The target is a bacterial DUF3768 domain-containing protein.

Target sequence: MQRIRIIRELNDQLRQYGIGGKVYITSGIQALEEWLGRAIITTVREFDQFDQSNDPYGEHDMGAVDVAGTKAMWKIDYYDPSITYASDDPADPQKTVRVLTIMLADEY

Starting nanobody binder, numbered sequentially along the chain: EVQLVESGGRLVRTGGSLRLSCAASGFTSSIIAMGWFRQAPGKEREVVAAILRRSGSTTHASFVKGRFTISRDNAKNTVYLQMNSLKPEDTAVYYCAAMAEDEENLVGQFEYWGQGTQVTVSS

Backbone model:
């Protein structure tokens, strides 16, 4: 299994199921009407529109969504266990704190 | 409220196959994902496979290496785990779990759990 495929699978598990990392929702998303915030989170969970222009390395580590005219972004960052520096090996969950952030596009 | 009932765990020999099933009941319309987790003695519970209700997209843990396949029957609110090429290290209690919409937390969590079904793989 390729290293990139391992990273992609770990990222998808976090985005789709909340497993293997931390998930943060920004204050901008939390301030939206409940139905819209929930729709954005659902759209991020189900996101599958990866292509060469937006995901050139195949990691599935970020994306943009447009829900009812509201533009949002999501991204996964890889930190070392102390959450001080970037992870030394994003394919190794024991060396990585994986963090998904869902935000308004203008908060990016 | 969602209730989950697993079945199918038993003793099998190395190299054997087993199919687990999990039926969901109660307020099943709130379910957004279902999955299988396992816990071996002295170890933490770990994800084995999961499936999204809306798209049917699946994920499998790397340690199953294509040996296990999750599937679903949405009409029966049931998920299955087909387990092939079983090894002694697959011995564990297998739990069905469901993720439901949570009005208090917009990000869903696996909050409903079955009682577990024992799978034992002998050498």
């Amino acid at each position: 299994m390729q290293r990139i495929r391992i990273i992609r699978e770990l990222n998808d598990q976090l985005r789709q199921y909340g497993i293997g990392g931390k998930v943060y929702i920004t204050s901008g998303i939390q301030a939206l009407e409940e139905w819209l915030g929930r729709a954005i989170i659902t759209t991020v969970r189900e996101f599958d529109q990866f292509d060469q222009s937006n995901d050139p390395y195949g990691e599935h580590d970020m994306g943009a969504v447009d829900v009812a005219g509201t533009k949002a972004m999501w991204k996964i960052d890889y930190y070392d266990p102390s959450i001080t520096y970037a992870s030394d090996d994003p394919a190794d969950p024991q060396k990585t704190v994986r963090v998904l952030t869902i935000m308004l596009a203008d908060e990016y | 409220e969602v209730q989950l009932v697993e079945s199918g765990g038993r003793l099998v020999r190395t190299g054997g196959s087993l199919r687990l099933s999990c039926a969901a009941s109660g307020f099943t319309s709130s379910i957004i994902a279902m999955g299988w987790f396992r816990q071996a003695p002295g170890k933490e519970r770990e994800v084995v496979a999961a499936i999204l209700r809306r798209s049917g997209s699946t994920t499998h843990a790397s340690f199953v290496k294509g040996r296990f396949t999750i599937s679903r029957d949405n009409a029966k609110n049931t998920v299955y785990l087909q387990m092939n090429s079983l090894k002694p290290e697959d011995t564990a209690v297998y739990y069905c779990a469901a993720m439901a919409e949570d009005e208090e937390n917009l990000v869903g969590q696996f909050e409903y759990w079955g009682q577990g079904t024992q799978v034992t793989v002998s050498s």

All structures and binding effects described here are computed predictions rather than measurements.

## Trial 1

The binder receives three mutations: isoleucine 51 to aspartate, leucine 52 to asparagine and methionine 99 to glutamate. In CDR2, Ile51 grazes target Tyr17, while Leu52 rests against target Gln16, Tyr17 and Arg45. Met99, in CDR3, also packs against Tyr17.

The predicted effect on binding is strongly unfavorable, so the starting design remains the reference for comparison. No reliable pose emerges. Polar side chains are probably poor substitutes for the hydrocarbon surrounding the target's tyrosine ring.

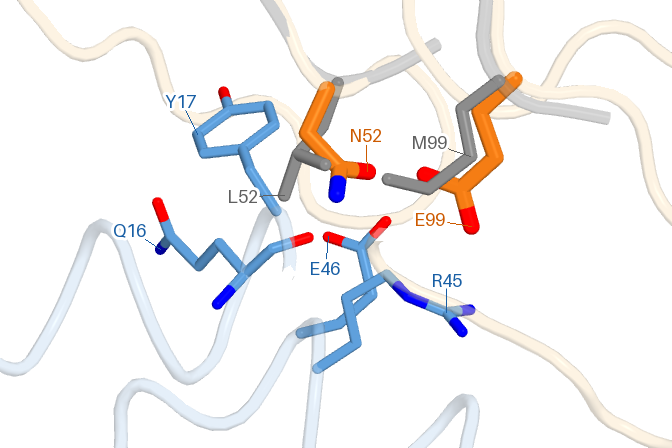
Leucine 52 to asparagine and methionine 99 to glutamate on the earlier pose (old side chains gray, new orange), with target Gln16, Tyr17 and Arg45 (blue). In every panel, a dashed line is a polar contact in that particular model; the text follows the consensus of the predictions, so the two can differ.

## Trial 2

Methionine 99 to leucine is paired with glutamate 111 to lysine. Both sit in CDR3, where Met99 contacts target Tyr17 and Glu111 has no lasting partner.

Predicted affinity is higher, and this variant becomes the reference. Leu99 keeps the Tyr17 contact, while Lys111 stays off the target. Binder Ile32 now packs against target Arg45, to which binder Val107 gains a backbone hydrogen bond. The less flexible leucine may steady the loop, but either mutation could be responsible.

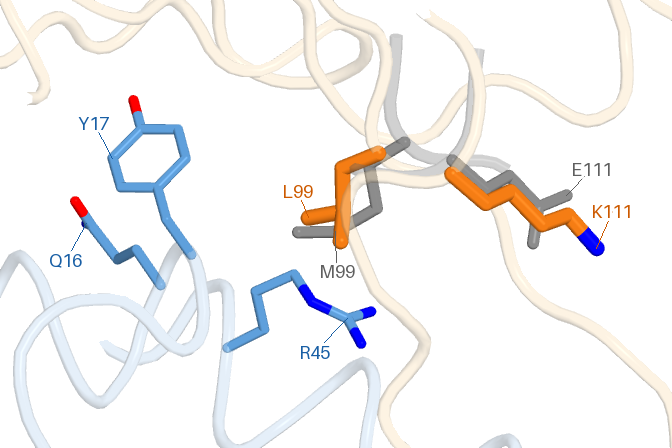
Methionine 99 to leucine and glutamate 111 to lysine, with target Gln16, Tyr17 and Arg45.

## Trial 3

The mutations are threonine 59 to valine, glutamate 101 to methionine and leucine 106 to aspartate. Thr59, in CDR2, hydrogen-bonds to target Gln13. In CDR3, Glu101 brushes target Arg38, and Leu106 lies against target Arg38 and Ile41.

Once these are introduced, the modelled interaction weakens sharply. The binder cannot be placed confidently. Valine lacks threonine's hydroxyl and aspartate brings charge to a nonpolar contact, so both are plausible causes.

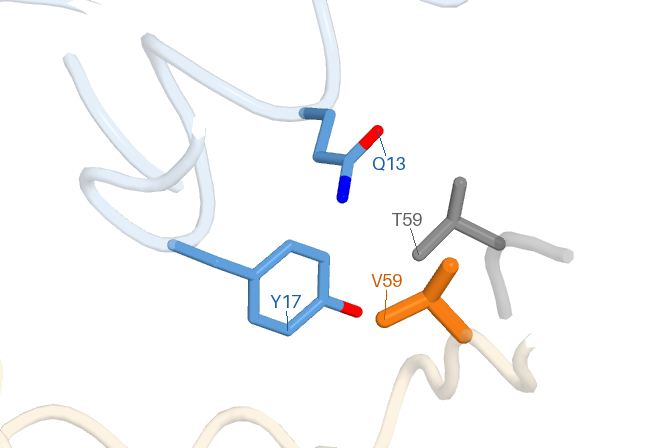
Threonine 59 to valine, with target Gln13 and Tyr17.

## Trial 4

Threonine 58 to proline accompanies glutamate 101 to aspartate. The old residues only skim target Tyr17 and Arg38, respectively.

The mutant's predicted binding is greatly diminished. Asp101 gains a salt bridge and a backbone hydrogen bond with Arg38, but binder Leu52 leaves target Gln16, and binder Ser55 loses its hydrogen bond to target Glu46. Proline, which restricts the backbone, may distort CDR2.

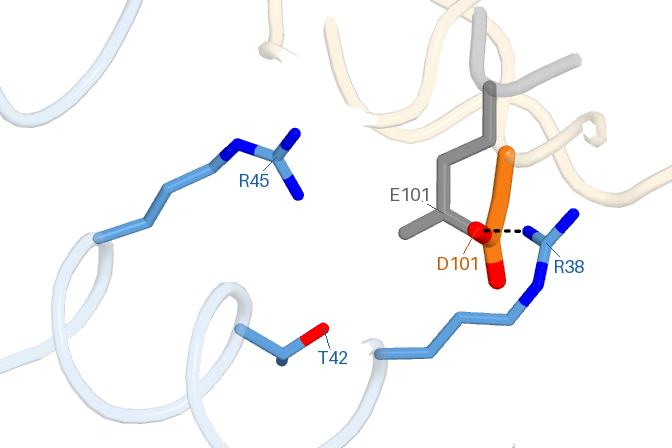
Glutamate 101 to aspartate, with target Arg38, Thr42 and Arg45.

## Trial 5

Next come threonine 58 to tyrosine and leucine 99 to glutamine. Thr58 hardly reaches target Tyr17, whereas Leu99 packs against it.

The model says the pair greatly weakens the interface. It offers no dependable pose. Glutamine's amide may be costly to bury beside the ring, or the added tyrosine may crowd its neighbors.

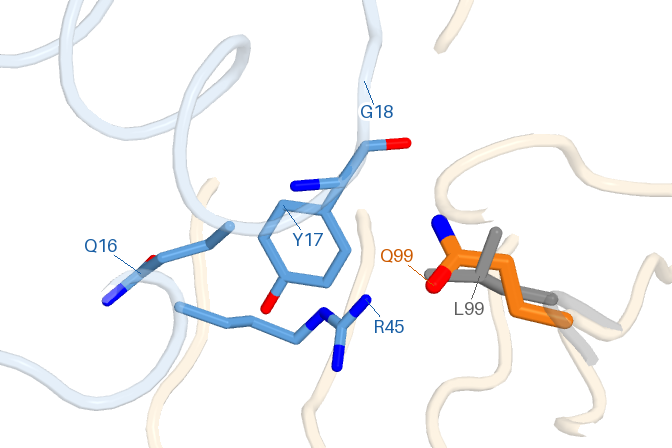
Leucine 99 to glutamine on the earlier pose, with target Gln16, Tyr17 and Gly18.

## Trial 6

Isoleucine 32 to arginine, in CDR1, joins serine 57 to isoleucine, in CDR2. Ile32 contacts target Arg45, and Ser57 has a backbone hydrogen bond with target Tyr17.

This binder is expected to bind more weakly than the reference. Arg32 still packs against Arg45, but brings two positive charges together, and Ile57 keeps only glancing contacts. Repulsion and the missing hydrogen bond could both contribute.

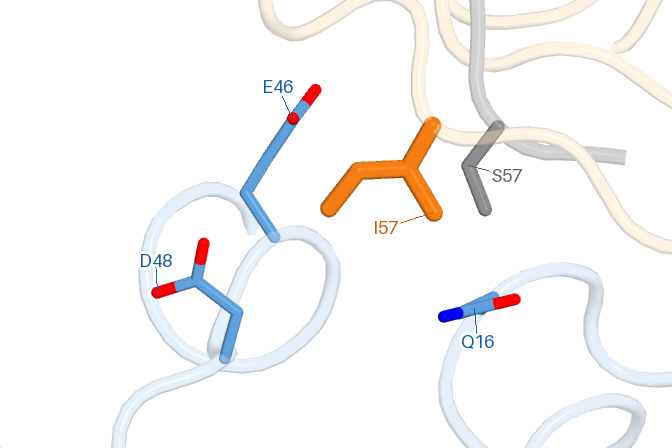
Serine 57 to isoleucine, with target Gln16, Glu46 and Asp48.

## Trial 7

This trial combines leucine 52 to isoleucine, glutamate 103 to tryptophan and phenylalanine 110 to leucine. Leu52 contacts target Gln16, Tyr17 and Arg45. In CDR3, Glu103 grazes target Arg38, and Phe110 covers target Tyr17 and Ile19.

The computed verdict on binding is strongly unfavorable. Without a trustworthy pose the cause is unclear, though losing the broad aromatic surface of Phe110 is one candidate.

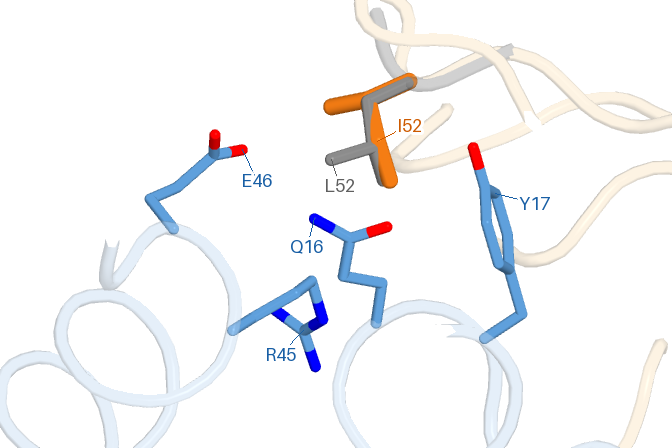
Leucine 52 to isoleucine on the earlier pose, with target Gln16, Tyr17 and Arg45.

## Trial 8

Leucine 99 to methionine, a reversion, comes with glutamate 101 to aspartate. Leu99 rests on target Tyr17, and Glu101 lightly touches target Arg38.

Predicted affinity is lower than the reference's. Met99 keeps the tyrosine contact and Asp101 forms a salt bridge with Arg38, but binder Val107 loses its backbone hydrogen bond to target Arg45. That bond arrived in trial 2, hinting that Leu99 helps position CDR3.

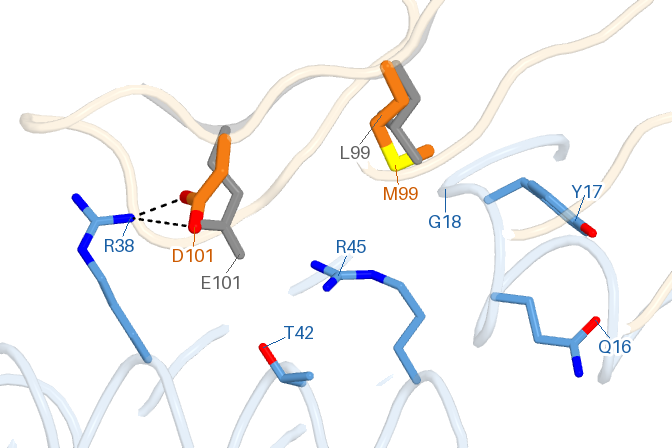
Leucine 99 to methionine and glutamate 101 to aspartate, with target Tyr17, Arg38 and Arg45.

## Trial 9

CDR2 takes leucine 52 to arginine and arginine 54 to glycine. Leu52 sits among target Gln16, Tyr17 and Arg45, while Arg54 skims target Thr42 and Glu46.

With these in place, the predicted interaction weakens greatly. Arg52 packs only against Tyr17, Gly54 has no stable contact, and hydrogen bonds to target Tyr17, Arg45 and Glu46 disappear elsewhere. A positive charge near Arg45 and a looser backbone may both unsettle the loop.

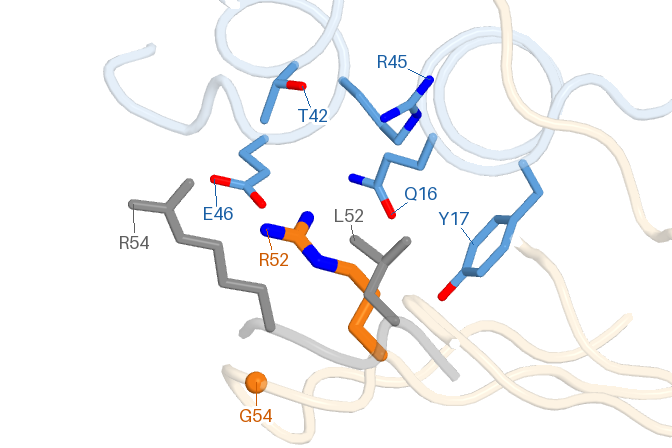
Leucine 52 to arginine and arginine 54 to glycine, with target Tyr17, Arg45 and Glu46.

## Trial 10

Glutamate 101 to aspartate now accompanies valine 107 to alanine. Glu101 brushes target Arg38, while Val107 packs against Val23 and Ile25 in a target strand.

Modelled binding is much diminished in this mutant. Asp101 again pairs with Arg38, but Ala107 scarcely reaches the strand. A methyl group is probably too small for this hydrophobic patch, although Asp101 may share the blame.

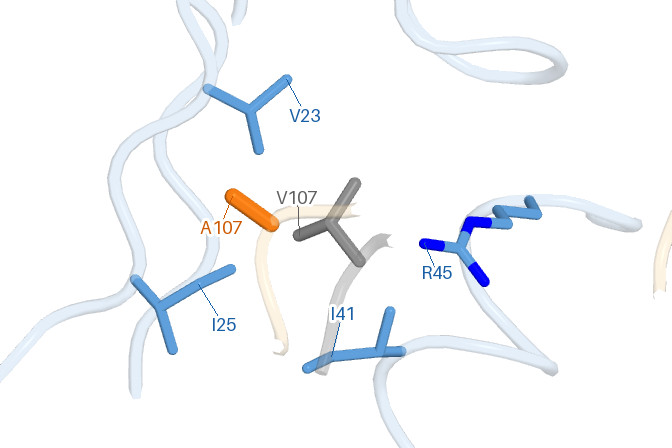
Valine 107 to alanine, with target Val23, Ile25, Ile41 and Arg45.

## Trial 11

The mutations are isoleucine 51 to leucine, serine 57 to aspartate and aspartate 102 to tyrosine. Ile51 grazes target Tyr17, while Ser57 and Asp102 make backbone hydrogen bonds with target Tyr17 and Arg38, respectively.

According to the model, the interface is far weaker. No convincing pose remains, so contacts cannot explain the loss.

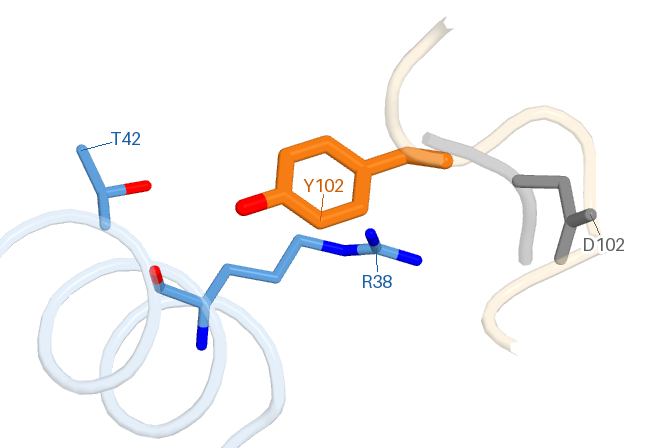
Aspartate 102 to tyrosine on the earlier pose, with target Arg38 and Thr42.

## Trial 12

Leucine 52 to isoleucine joins aspartate 102 to alanine and phenylalanine 110 to tyrosine. Leu52 and Phe110 both contact target Tyr17, and Asp102 has its backbone bond with target Arg38.

This binder is predicted to bind about as strongly as the reference, which is retained. The pose shifts: Ile52 packs only against Tyr17, and Ala102 disengages. Tyr110 hydrogen-bonds to the Tyr17 backbone and lies against target Gly18 and Ile19, perhaps offsetting those losses. Since Ile52 is tolerated here, suspicion in trial 7 moves toward the other mutations.

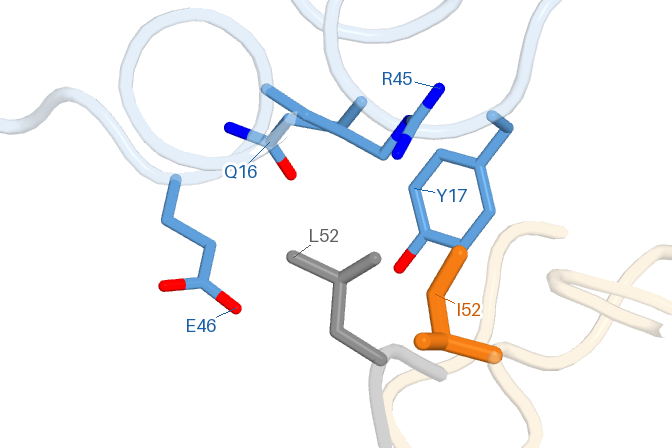
Leucine 52 to isoleucine, with target Gln16, Tyr17, Arg45 and Glu46.

## Trial 13

This trial combines arginine 53 to leucine, valine 107 to isoleucine and glycine 108 to proline. Only Val107 has steady contacts, packing against target Val23 and Ile25 and making a backbone bond with target Arg45.

The predicted effect on binding is strongly favorable, and all three mutations enter the reference. Ile107 spans target Val23, Ile25 and Ile41, Pro108 brushes Ile41 and Arg45, and Leu53 stays clear. Binder Arg54 forms a salt bridge with target Glu46, as binder Glu101 does with target Arg38 and Arg45, though some CDR2 contacts lapse. Isoleucine probably fills the hydrophobic patch better while proline stiffens CDR3, but their contributions are not isolated.

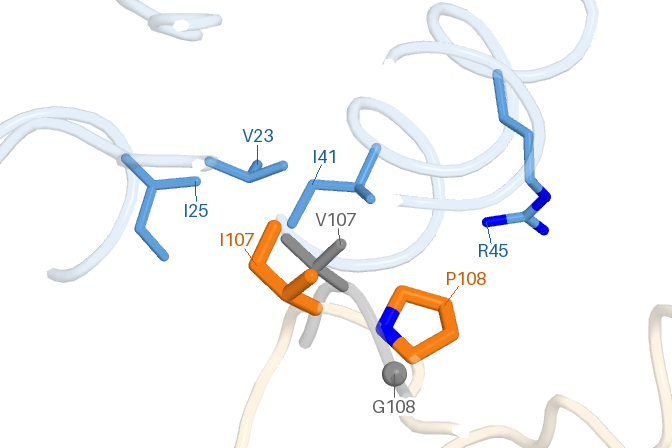
Valine 107 to isoleucine and glycine 108 to proline, with target Val23, Ile25, Ile41 and Arg45.

## Trial 14

Leucine 99 to valine is paired with leucine 106 to isoleucine. Leu99 contacts target Tyr17, and Leu106 now contacts target Ile25, Arg38 and Ile41.

Computed affinity is far lower than the new reference's. Val99 loses Tyr17, Ile106 trades Ile25 for target Gly37, and binder Glu101 loses its salt bridges. Both replacements are hydrophobic but branch closer to the backbone, suggesting that reach and shape matter.

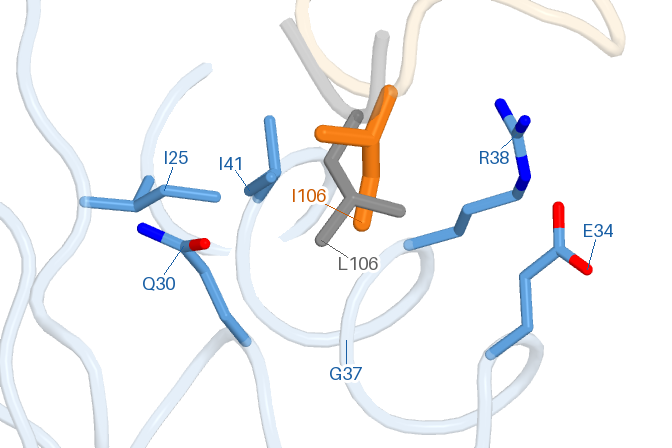
Leucine 106 to isoleucine, with target Ile25, Gly37, Arg38 and Ile41.

## Trial 15

Next are glutamate 101 to serine and isoleucine 107 to asparagine. Glu101 pairs with target Arg38 and Arg45, while Ile107 covers target Val23, Ile25 and Ile41.

Once both are made, the modelled interaction weakens sharply. Ser101 merely grazes Arg38. Asn107 hydrogen-bonds to Arg45 but packs only against Val23. The new bond apparently cannot repay the lost charge pairing and hydrophobic burial.

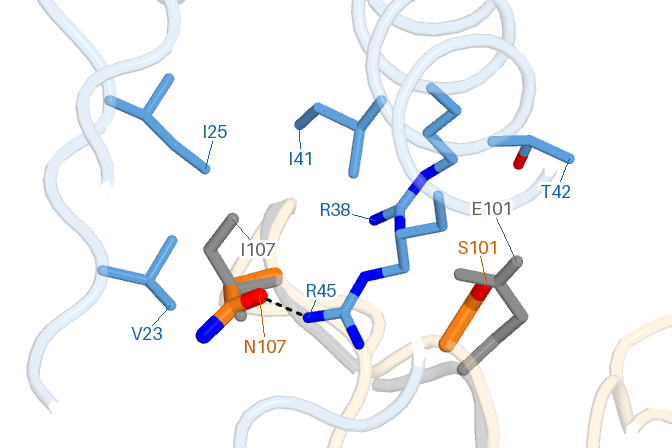
Isoleucine 107 to asparagine and glutamate 101 to serine, with target Val23, Ile25, Arg38 and Arg45.

## Trial 16

The mutations are leucine 52 to isoleucine, arginine 54 to histidine and glutamate 103 to glycine. Leu52 contacts target Gln16 and Tyr17, Arg54 pairs with target Glu46, and Glu103 skims target Glu34 and Arg38.

The mutant's expected binding is diminished. Ile52 retains only its Tyr17 packing, His54 disengages, and Gly103 remains peripheral. Histidine is shorter than arginine and mostly neutral, so the missing salt bridge is a plausible contributor.

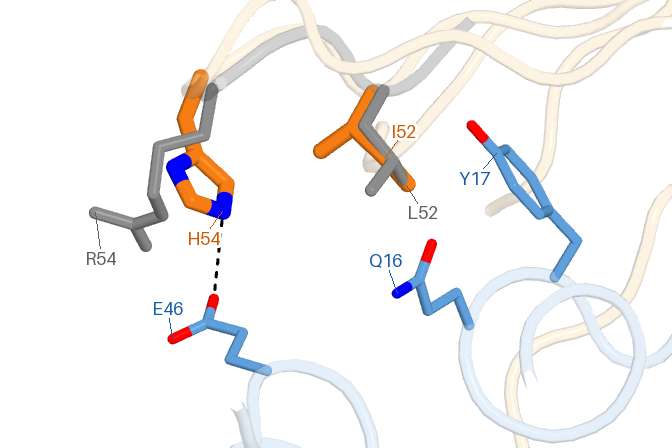
Leucine 52 to isoleucine and arginine 54 to histidine, with target Gln16, Tyr17 and Glu46.

## Trial 17

CDR3 takes aspartate 102 to glutamate, leucine 106 to asparagine and proline 108 to alanine. Asp102 has a backbone bond with target Arg38, Leu106 covers target Ile25, Arg38 and Ile41, and Pro108 brushes target Ile41 and Arg45.

The model indicates a much weaker interface. It settles on no clear pose. A polar amide facing the target's isoleucines, a more flexible loop, or both may be responsible.

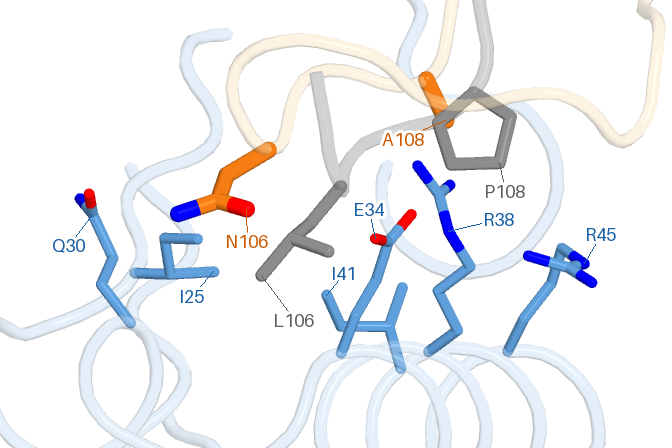
Leucine 106 to asparagine and proline 108 to alanine on the earlier pose, with target Ile25, Arg38 and Ile41.

## Trial 18

Leucine 99 to threonine joins aspartate 102 to isoleucine and phenylalanine 110 to valine. The old residues engage target Tyr17, Arg38 and Ile19, respectively.

This binder is predicted to bind far more weakly than the reference. Thr99 swaps packing for a hydrogen bond to the Tyr17 backbone, Ile102 loses contact, and Val110 only grazes target Gly18. The smaller residues at 99 and 110 probably leave nonpolar target surface poorly covered.

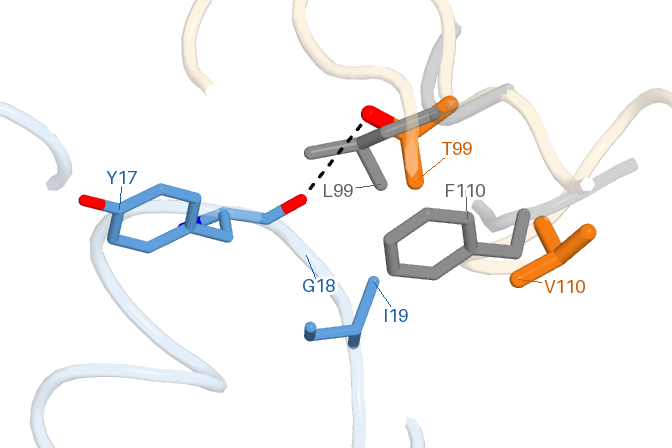
Leucine 99 to threonine and phenylalanine 110 to valine, with the old binder on the new pose beside target Tyr17, Gly18 and Ile19.

## Trial 19

The mutations are arginine 54 to lysine, threonine 59 to isoleucine and glutamate 101 to glutamine. Arg54 pairs with target Glu46, Thr59 hydrogen-bonds to target Gln13, and Glu101 bridges target Arg38 and Arg45.

The computed effect on binding is strongly unfavorable. Lys54 and Gln101 keep only faint contacts, and Ile59 packs against target Gln13 and Tyr17 without the hydrogen bond. These polar sites seem to need the matching charge, reach or hydroxyl.

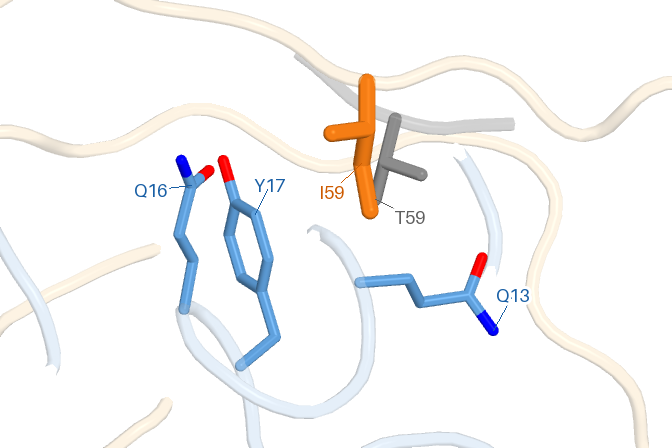
Threonine 59 to isoleucine, with target Gln13, Gln16 and Tyr17.

## What the target wants

The best design carries the mutations of trials 2 and 13, giving Leu53, Leu99, Ile107, Pro108 and Lys111. Its interface is modelled with confidence, and its predicted binding is far better than the starting design's.

Final sequence: EVQLVESGGRLVRTGGSLRLSCAASGFTSSIIAMGWFRQAPGKEREVVAAILLRSGSTTHASFVKGRFTISRDNAKNTVYLQMNSLKPEDTAVYYCAALAEDEENLIPQFKYWGQGTQVTVSS

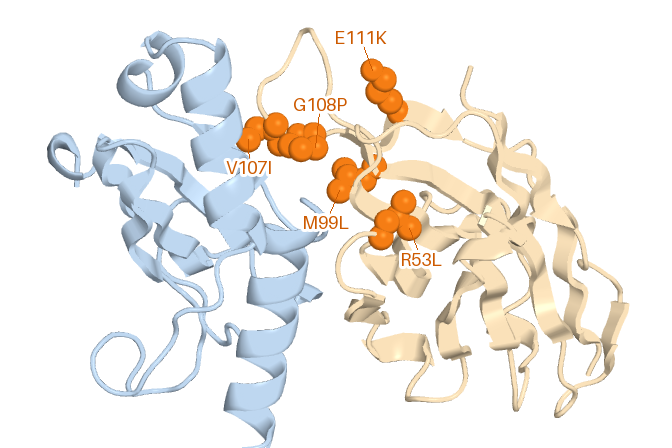
The final complex, with the target pale blue, the binder pale orange and side chains that differ from the start as orange spheres.

The predictions favor close hydrophobic coverage of two target regions. Around target Tyr17 and Ile19, they favor binder Leu52, Leu99 and an aromatic ring at 110, supported by binder Ala33, Val47 and Ala50. Over target Val23, Ile25 and Ile41, they favor binder Leu106 and Ile107, followed by Pro108.

Among polar contacts, they favor binder Glu101 facing target Arg38 and Arg45, binder Arg54 facing target Glu46, and binder Thr59 facing target Gln13. The backbone hydrogen bonds of binder Ser57 and Asp102 also appear worth keeping.

They disfavor polar or undersized side chains at binder positions 52, 99, 106 and 107, added positive charge near target Arg45, and trading packing for a hydrogen bond. Because every trial changes several residues, each single-position preference remains an inference.